# Design review of a minibinder against Alba

The target was Alba, an archaeal DNA- and RNA-binding protein; the sequence used may represent one domain.

Target sequence: MSSVRSDIIYIGKKPLMTYVTSAIIQLATLPIITIKARGQSMGVAIDVSQIVLRKTKPAFSIADIKIGSESLVSSDGRNRDVSTIDISIKRNTP

Starting binder, 93 residues: SSEELLESFLEMIKILEERKDKMLKNPKKKKIFLRTSAIVFDVMAENLDELDEDQKKKLRKAVKKFFKKVEKKVDPDNKDLKELKKEYERIQQ

A model of the two together, with the target as the first chain:
Amino acid sequence: MSSVRSDIIYIGKKPLMTYVTSAIIQLATLPIITIKARGQSMGVAIDVSQIVLRKTKPAFSIADIKIGSESLVSSDGRNRDVSTIDISIKRNTP
Amino acid sequence: SSEELLESFLEMIKILEERKDKMLKNPKKKKIFLRTSAIVFDVMAENLDELDEDQKKKLRKAVKKFFKKVEKKVDPDNKDLKELKKEYERIQQ
């Protein structure tokens, strides 16, 4: 299923290398992408970003890292705060 | 799961195939495309052990079909094609 925006990769429950290959392919045609994750997936987002940088060295670098919080309603109706991370990777200028 | 990994790798090949003709038309885009494909093949090669033998056969077949199409359109002496071929051979072995 295609994403609504190809410059954003949402970390879910797929294998780690799925996100790595997707990011590498998107960076072939886009100057910048953003990896987004929340809660337990934030470590995966960091891992994806570092593997991408290692595999593509020195073509790309981290452009920005934004850490935040979201308020979510759990299945029991209670509000839960969940940490979020947005990691942007950009093509280096020559 | 290994089936999810296979499906993801096959989808990545499909995306590369869809972009092939556009990217191979321009020397700068050709270089980027061949290098990107080589990196994707490297990731696949590094993760072959996660797949069972039937899954490996499916991946190898798709990779071969894609690589042969690229090989036909690129000068065999192109350095980036040679690197892609090296990664291709890692997957096939």

The site comprised the target's Pro15, in a loop, the helical face from Met17 to Thr29, and Lys55 and Thr56 on another helix. The binder covered it with helices 1 and 2. Every structure and outcome here came from computational prediction, with nothing measured. Each variant was compared with its parent, the best design up to that point. Mutations always refer to the binder.

1. Incorporating R19F, T36L and V43R was predicted to reduce affinity sharply. No reliable complex emerged. In the parent, Arg19 hydrogen-bonded to the target's Gln26, Thr29 and Ile25 backbone, Thr36 lay against Ile24, Ile25 and Ala28, and Val43 met Met17 and Thr21. Crowding or a charge on that largely nonpolar face may have hurt, but no mutation was isolated.

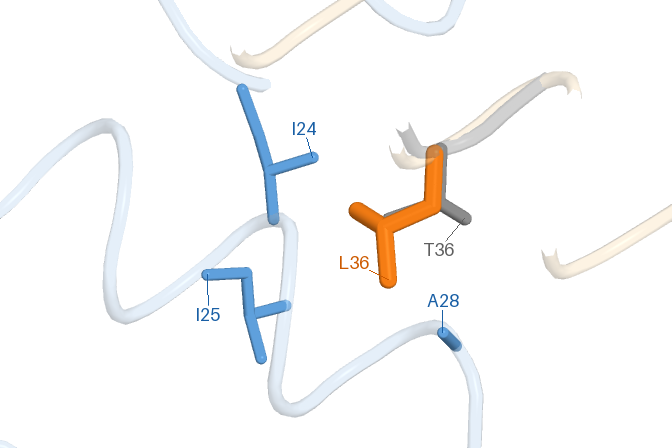
T36L near target Ile24, Ile25 and Ala28, with the variant overlaid on the parent's pose, the old side chain gray, the new one orange and target residues blue. Each close-up shows one of several predicted models, with close polar atoms joined by dashes; the text follows the consensus of the predictions, so the two can differ.

2. Benchmarked against the parent, the L16P, I32V and D42Q variant ranked far lower for predicted binding. It could not be placed dependably. Leu16 had touched the target's Ile25, Ile32 had touched Ala28, and Asp42 had paired with Lys55. Proline within helix 1 was a plausible culprit, since it interrupts backbone hydrogen bonding.

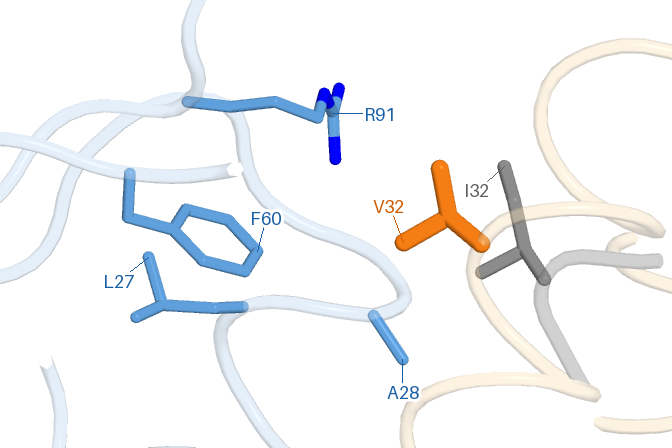
I32V with target Leu27, Ala28, Phe60 and Arg91.

3. Where L5F was made, modelled affinity slipped. Phenylalanine rested on the target's Pro15 as leucine had, but the binder lost Ser8's hydrogen bond to Thr18 and Met12's contact with Ser22. The larger ring may have nudged helix 1 out of position.

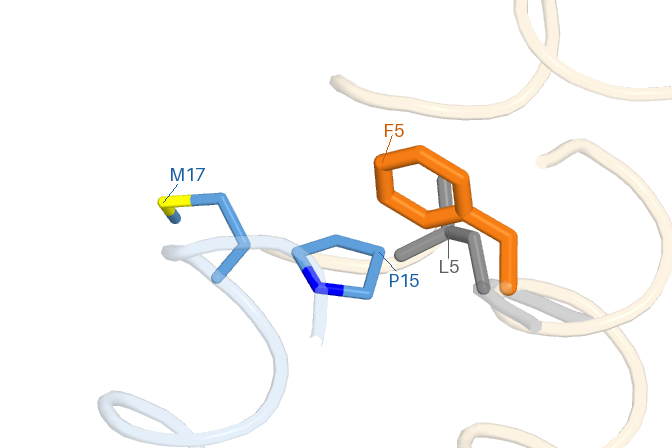
L5F with target Pro15 and Met17.

4. For the I39A variant, the modelled interface bound about as well as before. Alanine kept the target's Ile24 and Lys55 but gave up Thr56. Meanwhile the binder's Val40 reached Ile24 and Asp42 settled against Lys55, perhaps offsetting the lost bulk. The mutation was not kept.

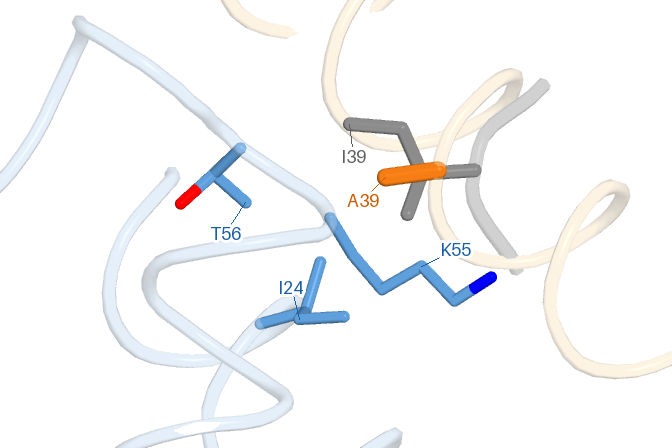
I39A with target Ile24, Lys55 and Thr56.

5. As I read the prediction, M12L was a large loss for binding. Leucine retained the target's Thr21 and Ile25 but missed Ser22, and the binder's Ser8 no longer hydrogen-bonded to Thr18. Leucine's branched shape may have fitted poorly, though these small contact changes hardly explained so steep a drop.

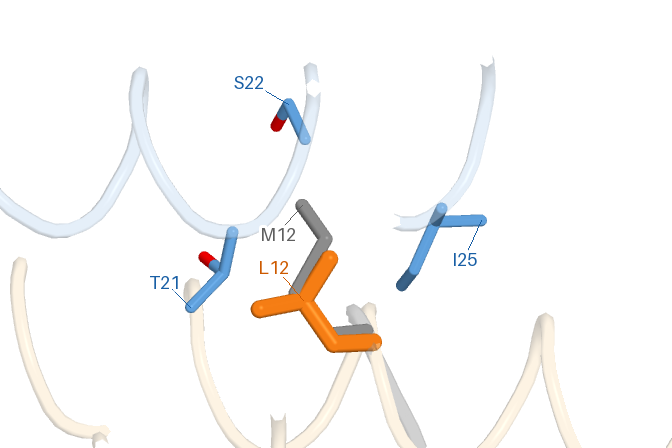
M12L with target Thr21, Ser22 and Ile25.

6. Incorporating M12T, I15Y, T36W and V43Q was expected to weaken binding greatly. The model found no convincing arrangement. Met12, Thr36 and Val43 had all sat on the target's central helix, while Ile15 only grazed Ile25. Tryptophan may have been too large for position 36, but the combination left the cause open.

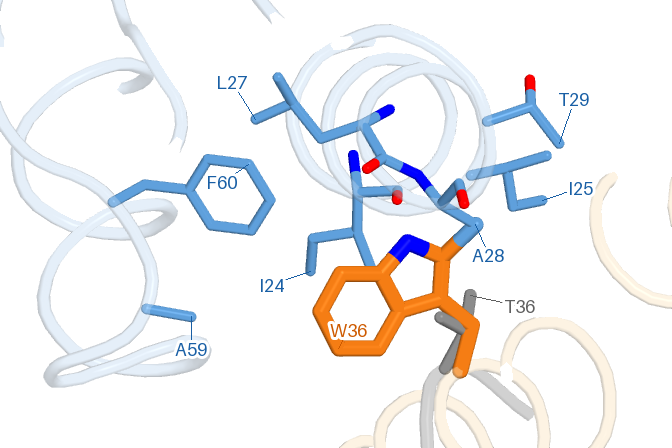
T36W with target Ile24, Ile25, Leu27, Ala28, Thr29, Ala59 and Phe60.

7. Against the parent, the K82I variant ranked about equally for computed binding. Position 82, on helix 4, made no consistent target contact with either side chain. The binder's Arg19 lost its hydrogen bond to Thr29 at no evident cost. The parent was retained.

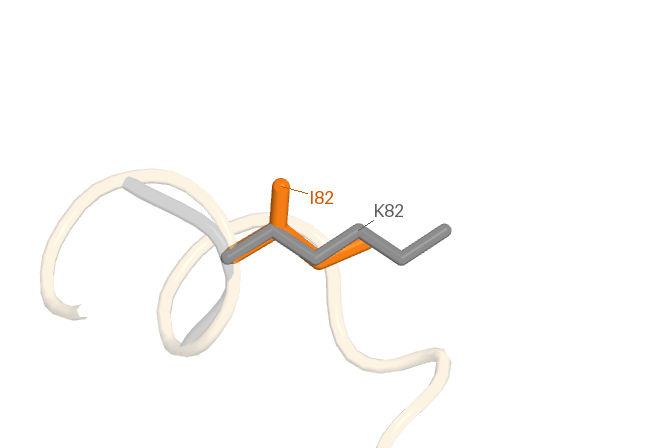
K82I, with no target residue close enough to draw.

8. Where L16A, D42Q and N47S were made, predicted affinity was roughly preserved. Ala16 only brushed the target's Ile25, Gln42 replaced the Lys55 salt bridge with a hydrogen bond, and position 47 stayed marginal to Met17. Ser8's hydrogen bond and some helix 2 packing on Ile24 and Ile25 disappeared. New contacts from the binder's Ile15 to Val4 and Arg5, and a Glu18 salt bridge to Arg5, may have compensated. None of the mutations was kept.

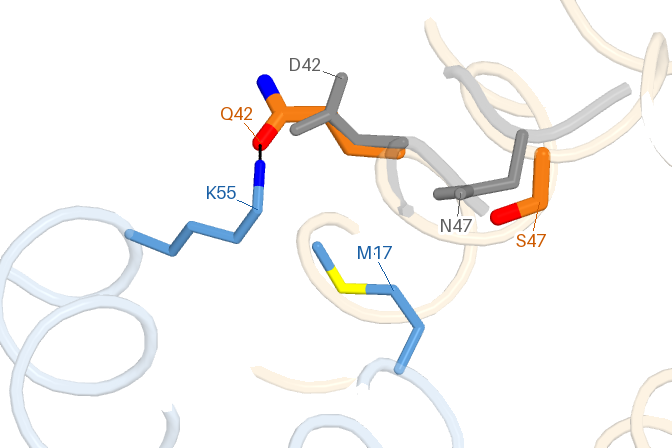
D42Q and N47S with target Met17 and Lys55.

9. For the I39P variant, the interface was computed to bind worse. Proline still touched the target's Ile24, Lys55 and Thr56, but the binder's Thr36 lost Ile25, and gains elsewhere did not make up the difference. Since alanine had been tolerated, distortion of helix 2 seemed likelier than a shortage of bulk.

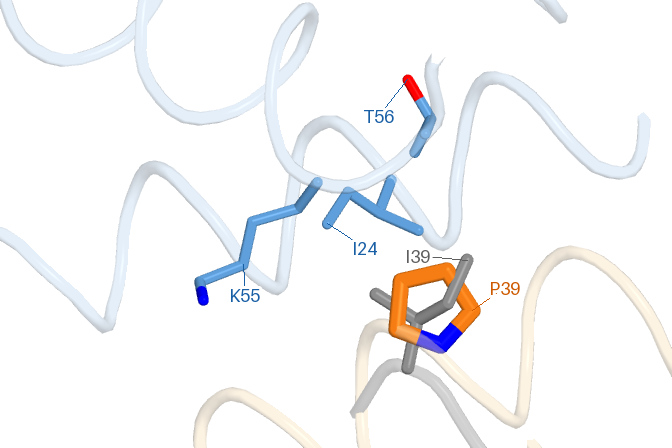
I39P with target Ile24, Lys55 and Thr56.

10. By my reading, T36M was a predicted loss for binding. Methionine kept the target's Ile24 and Ala28 and extended to Leu27, Thr56 and Phe60, but left Ile25. Wider reach did not mean better fit, and compact threonine probably let the helices sit together more comfortably.

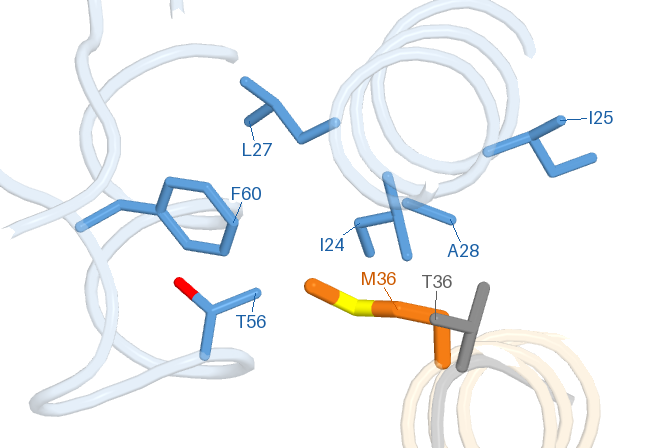
T36M with target Ile24, Ile25, Leu27, Ala28, Thr56 and Phe60.

11. Incorporating S8M, I39L and V40M was predicted to cut affinity severely. No trustworthy binding geometry remained. Ser8 had hydrogen-bonded to the target's Thr18, Ile39 had met Ile24, Lys55 and Thr56, and Val40 had touched Ile25. Two longer side chains and a reshaped one may together have overfilled the interface.

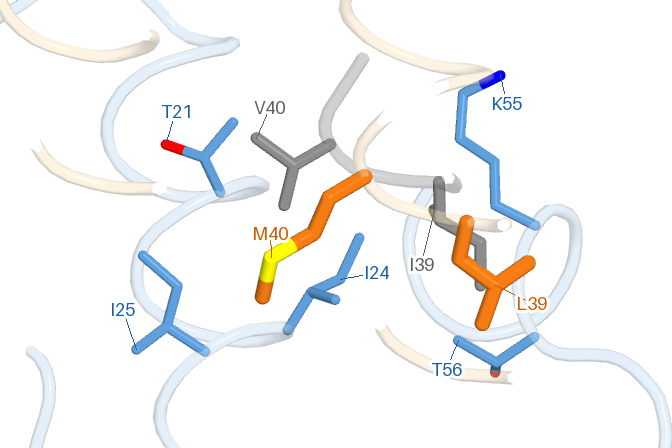
I39L and V40M with target Thr21, Ile24, Ile25, Lys55 and Thr56.

12. Compared with the parent, the F33Y, E46D, N47S and L81F variant ranked higher for predicted binding. Asp46 kept the salt bridge to the target's Lys55 with a shorter side chain, Ser47 still only skimmed Met17, and positions 33 and 81 made no steady target contact. The binder gained packing from Leu5 on Met17, Phe9 on Thr21 and Asp42 on Lys55, while Ser8 and Arg19 lost hydrogen bonds. This suggested a subtle reseating, attributable to no single mutation. The variant became the parent.

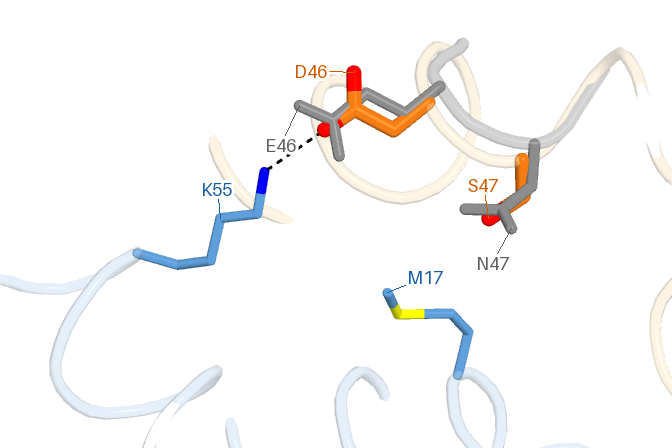
E46D and N47S with target Met17 and Lys55.

13. Where K82I was made in this parent, modelled affinity held about steady. The position again stayed clear of the target, so exchanging its charge for a hydrophobic group offered the interface nothing. Lys82 remained.

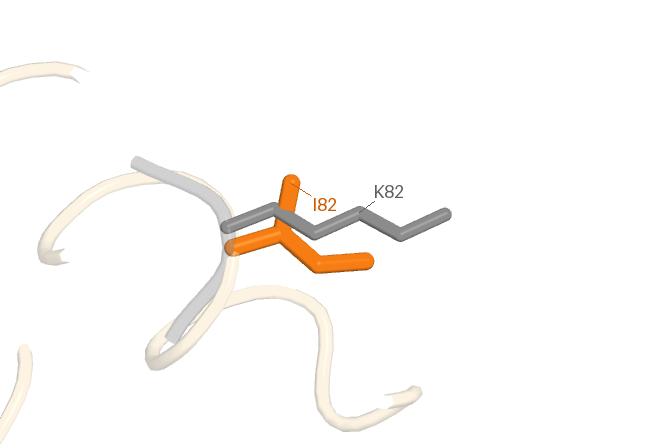
K82I, with no target residue within drawing range.

14. For I39A in this background, the interface was predicted to bind better. Alanine again kept the target's Ile24 and Lys55 and released Thr56. The binder's Ile15 gained Val4, Met23 gained Thr29, and Ile32 moved from Ala28 to Phe60. A small, helix-friendly residue may have eased the fit, though its earlier neutral result showed that the benefit depended on context. I39A was carried forward.

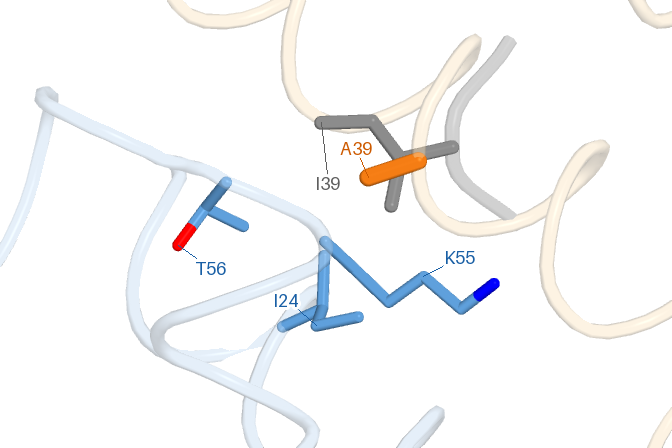
I39A with target Ile24, Lys55 and Thr56.

15. The way I see it, combining E4R, L16F, E18V and I32Y was a major loss for computed binding. The complex could not be modelled with confidence. Glu4 had rested on the target's Pro15, Leu16 on Ile25 and Ile32 on Phe60, while Glu18 had paired with Arg5. Added aromatic bulk and the removal of that salt bridge were both possible causes.

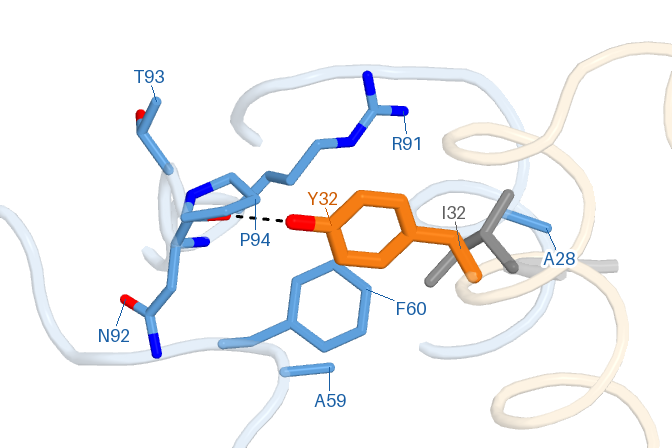
I32Y with target Ala28, Ala59, Phe60, Arg91, Asn92, Thr93 and Pro94.

16. Incorporating S8A, M12D and R19M was predicted to boost affinity. Ala8 kept the contact with the target's Thr18. Asp12 gave up Val4 and Ser22 but stayed on Ile25 and hydrogen-bonded to Thr21. Met19 abandoned arginine's hydrogen bonds and only grazed the target, while removing a positive charge near Arg5. The binder's Ile32 returned from Phe60 to Ala28, and Leu5 and Ile15 lost Met17 and Val4, respectively. The new hydrogen bond and reduced repulsion may both have helped, but neither was tested alone. All three mutations were kept.

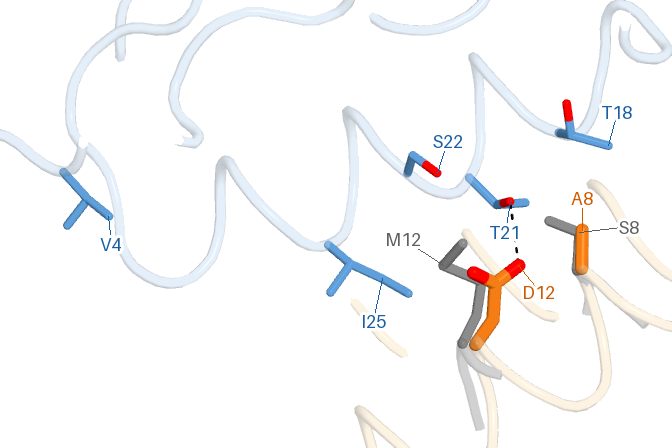
M12D and S8A with target Val4, Thr18, Thr21, Ser22 and Ile25.

17. Set against the parent, the F9W variant ranked about level for expected binding. Tryptophan lay on the target's Thr21 as phenylalanine had. The binder added contacts from Leu5 to Met17, Val40 to Thr21 and Val43 to Val20, without evident benefit. Phe9 stayed.

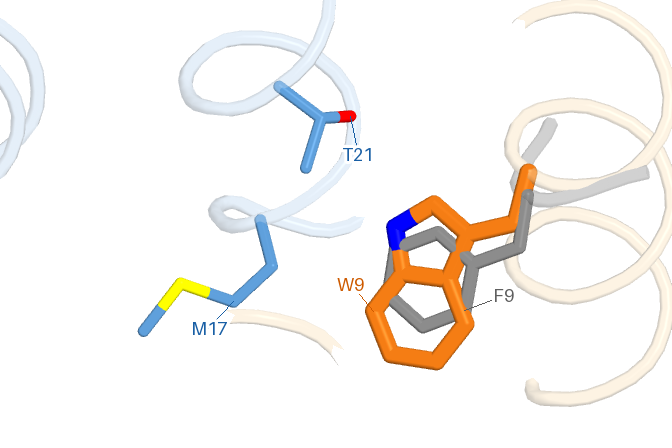
F9W with target Met17 and Thr21.

The best design was variant 16, carrying S8A, M12D, R19M, F33Y, I39A, E46D, N47S and L81F. Its predicted binding was far better than the starting design's, and its interface was modelled with confidence.

Final binder: SSEELLEAFLEDIKILEEMKDKMLKNPKKKKIYLRTSAAVFDVMADSLDELDEDQKKKLRKAVKKFFKKVEKKVDPDNKDFKELKKEYERIQQ

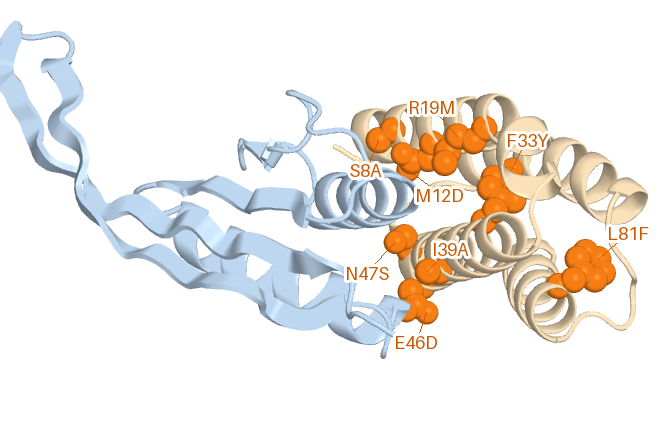
The final complex, with the target pale blue, the binder pale orange and side chains that differ from the start as orange spheres.

The predictions favored compact side chains on binder helix 2: Thr36, Ala39 and Val40 around the target's Ile24 and Ile25, flanked by Ile32 on Ala28 and Val43 on Met17 and Thr21. Aspartates at 42 and 46 complemented the target's Lys55, although glutamine at 42 was tolerated in one combination.

On helix 1, the favored arrangement put Glu4 and Leu5 on the target's Pro15, a small residue at 8 against Thr18, an aromatic at 9 on Thr21, and Leu16 on Ile25. Position 12 accommodated a short hydrogen-bond acceptor for Thr21, alongside an uncharged residue at 19, though these were supported only as part of a set. Hydrogen bonds from positions 8 and 19 appeared dispensable.

The predictions argued against proline in the contact helices, phenylalanine at 5, leucine at 12 and larger side chains at 36. Every variant that enlarged several interface residues at once fared badly, and additional contacts alone were a poor guide to predicted binding.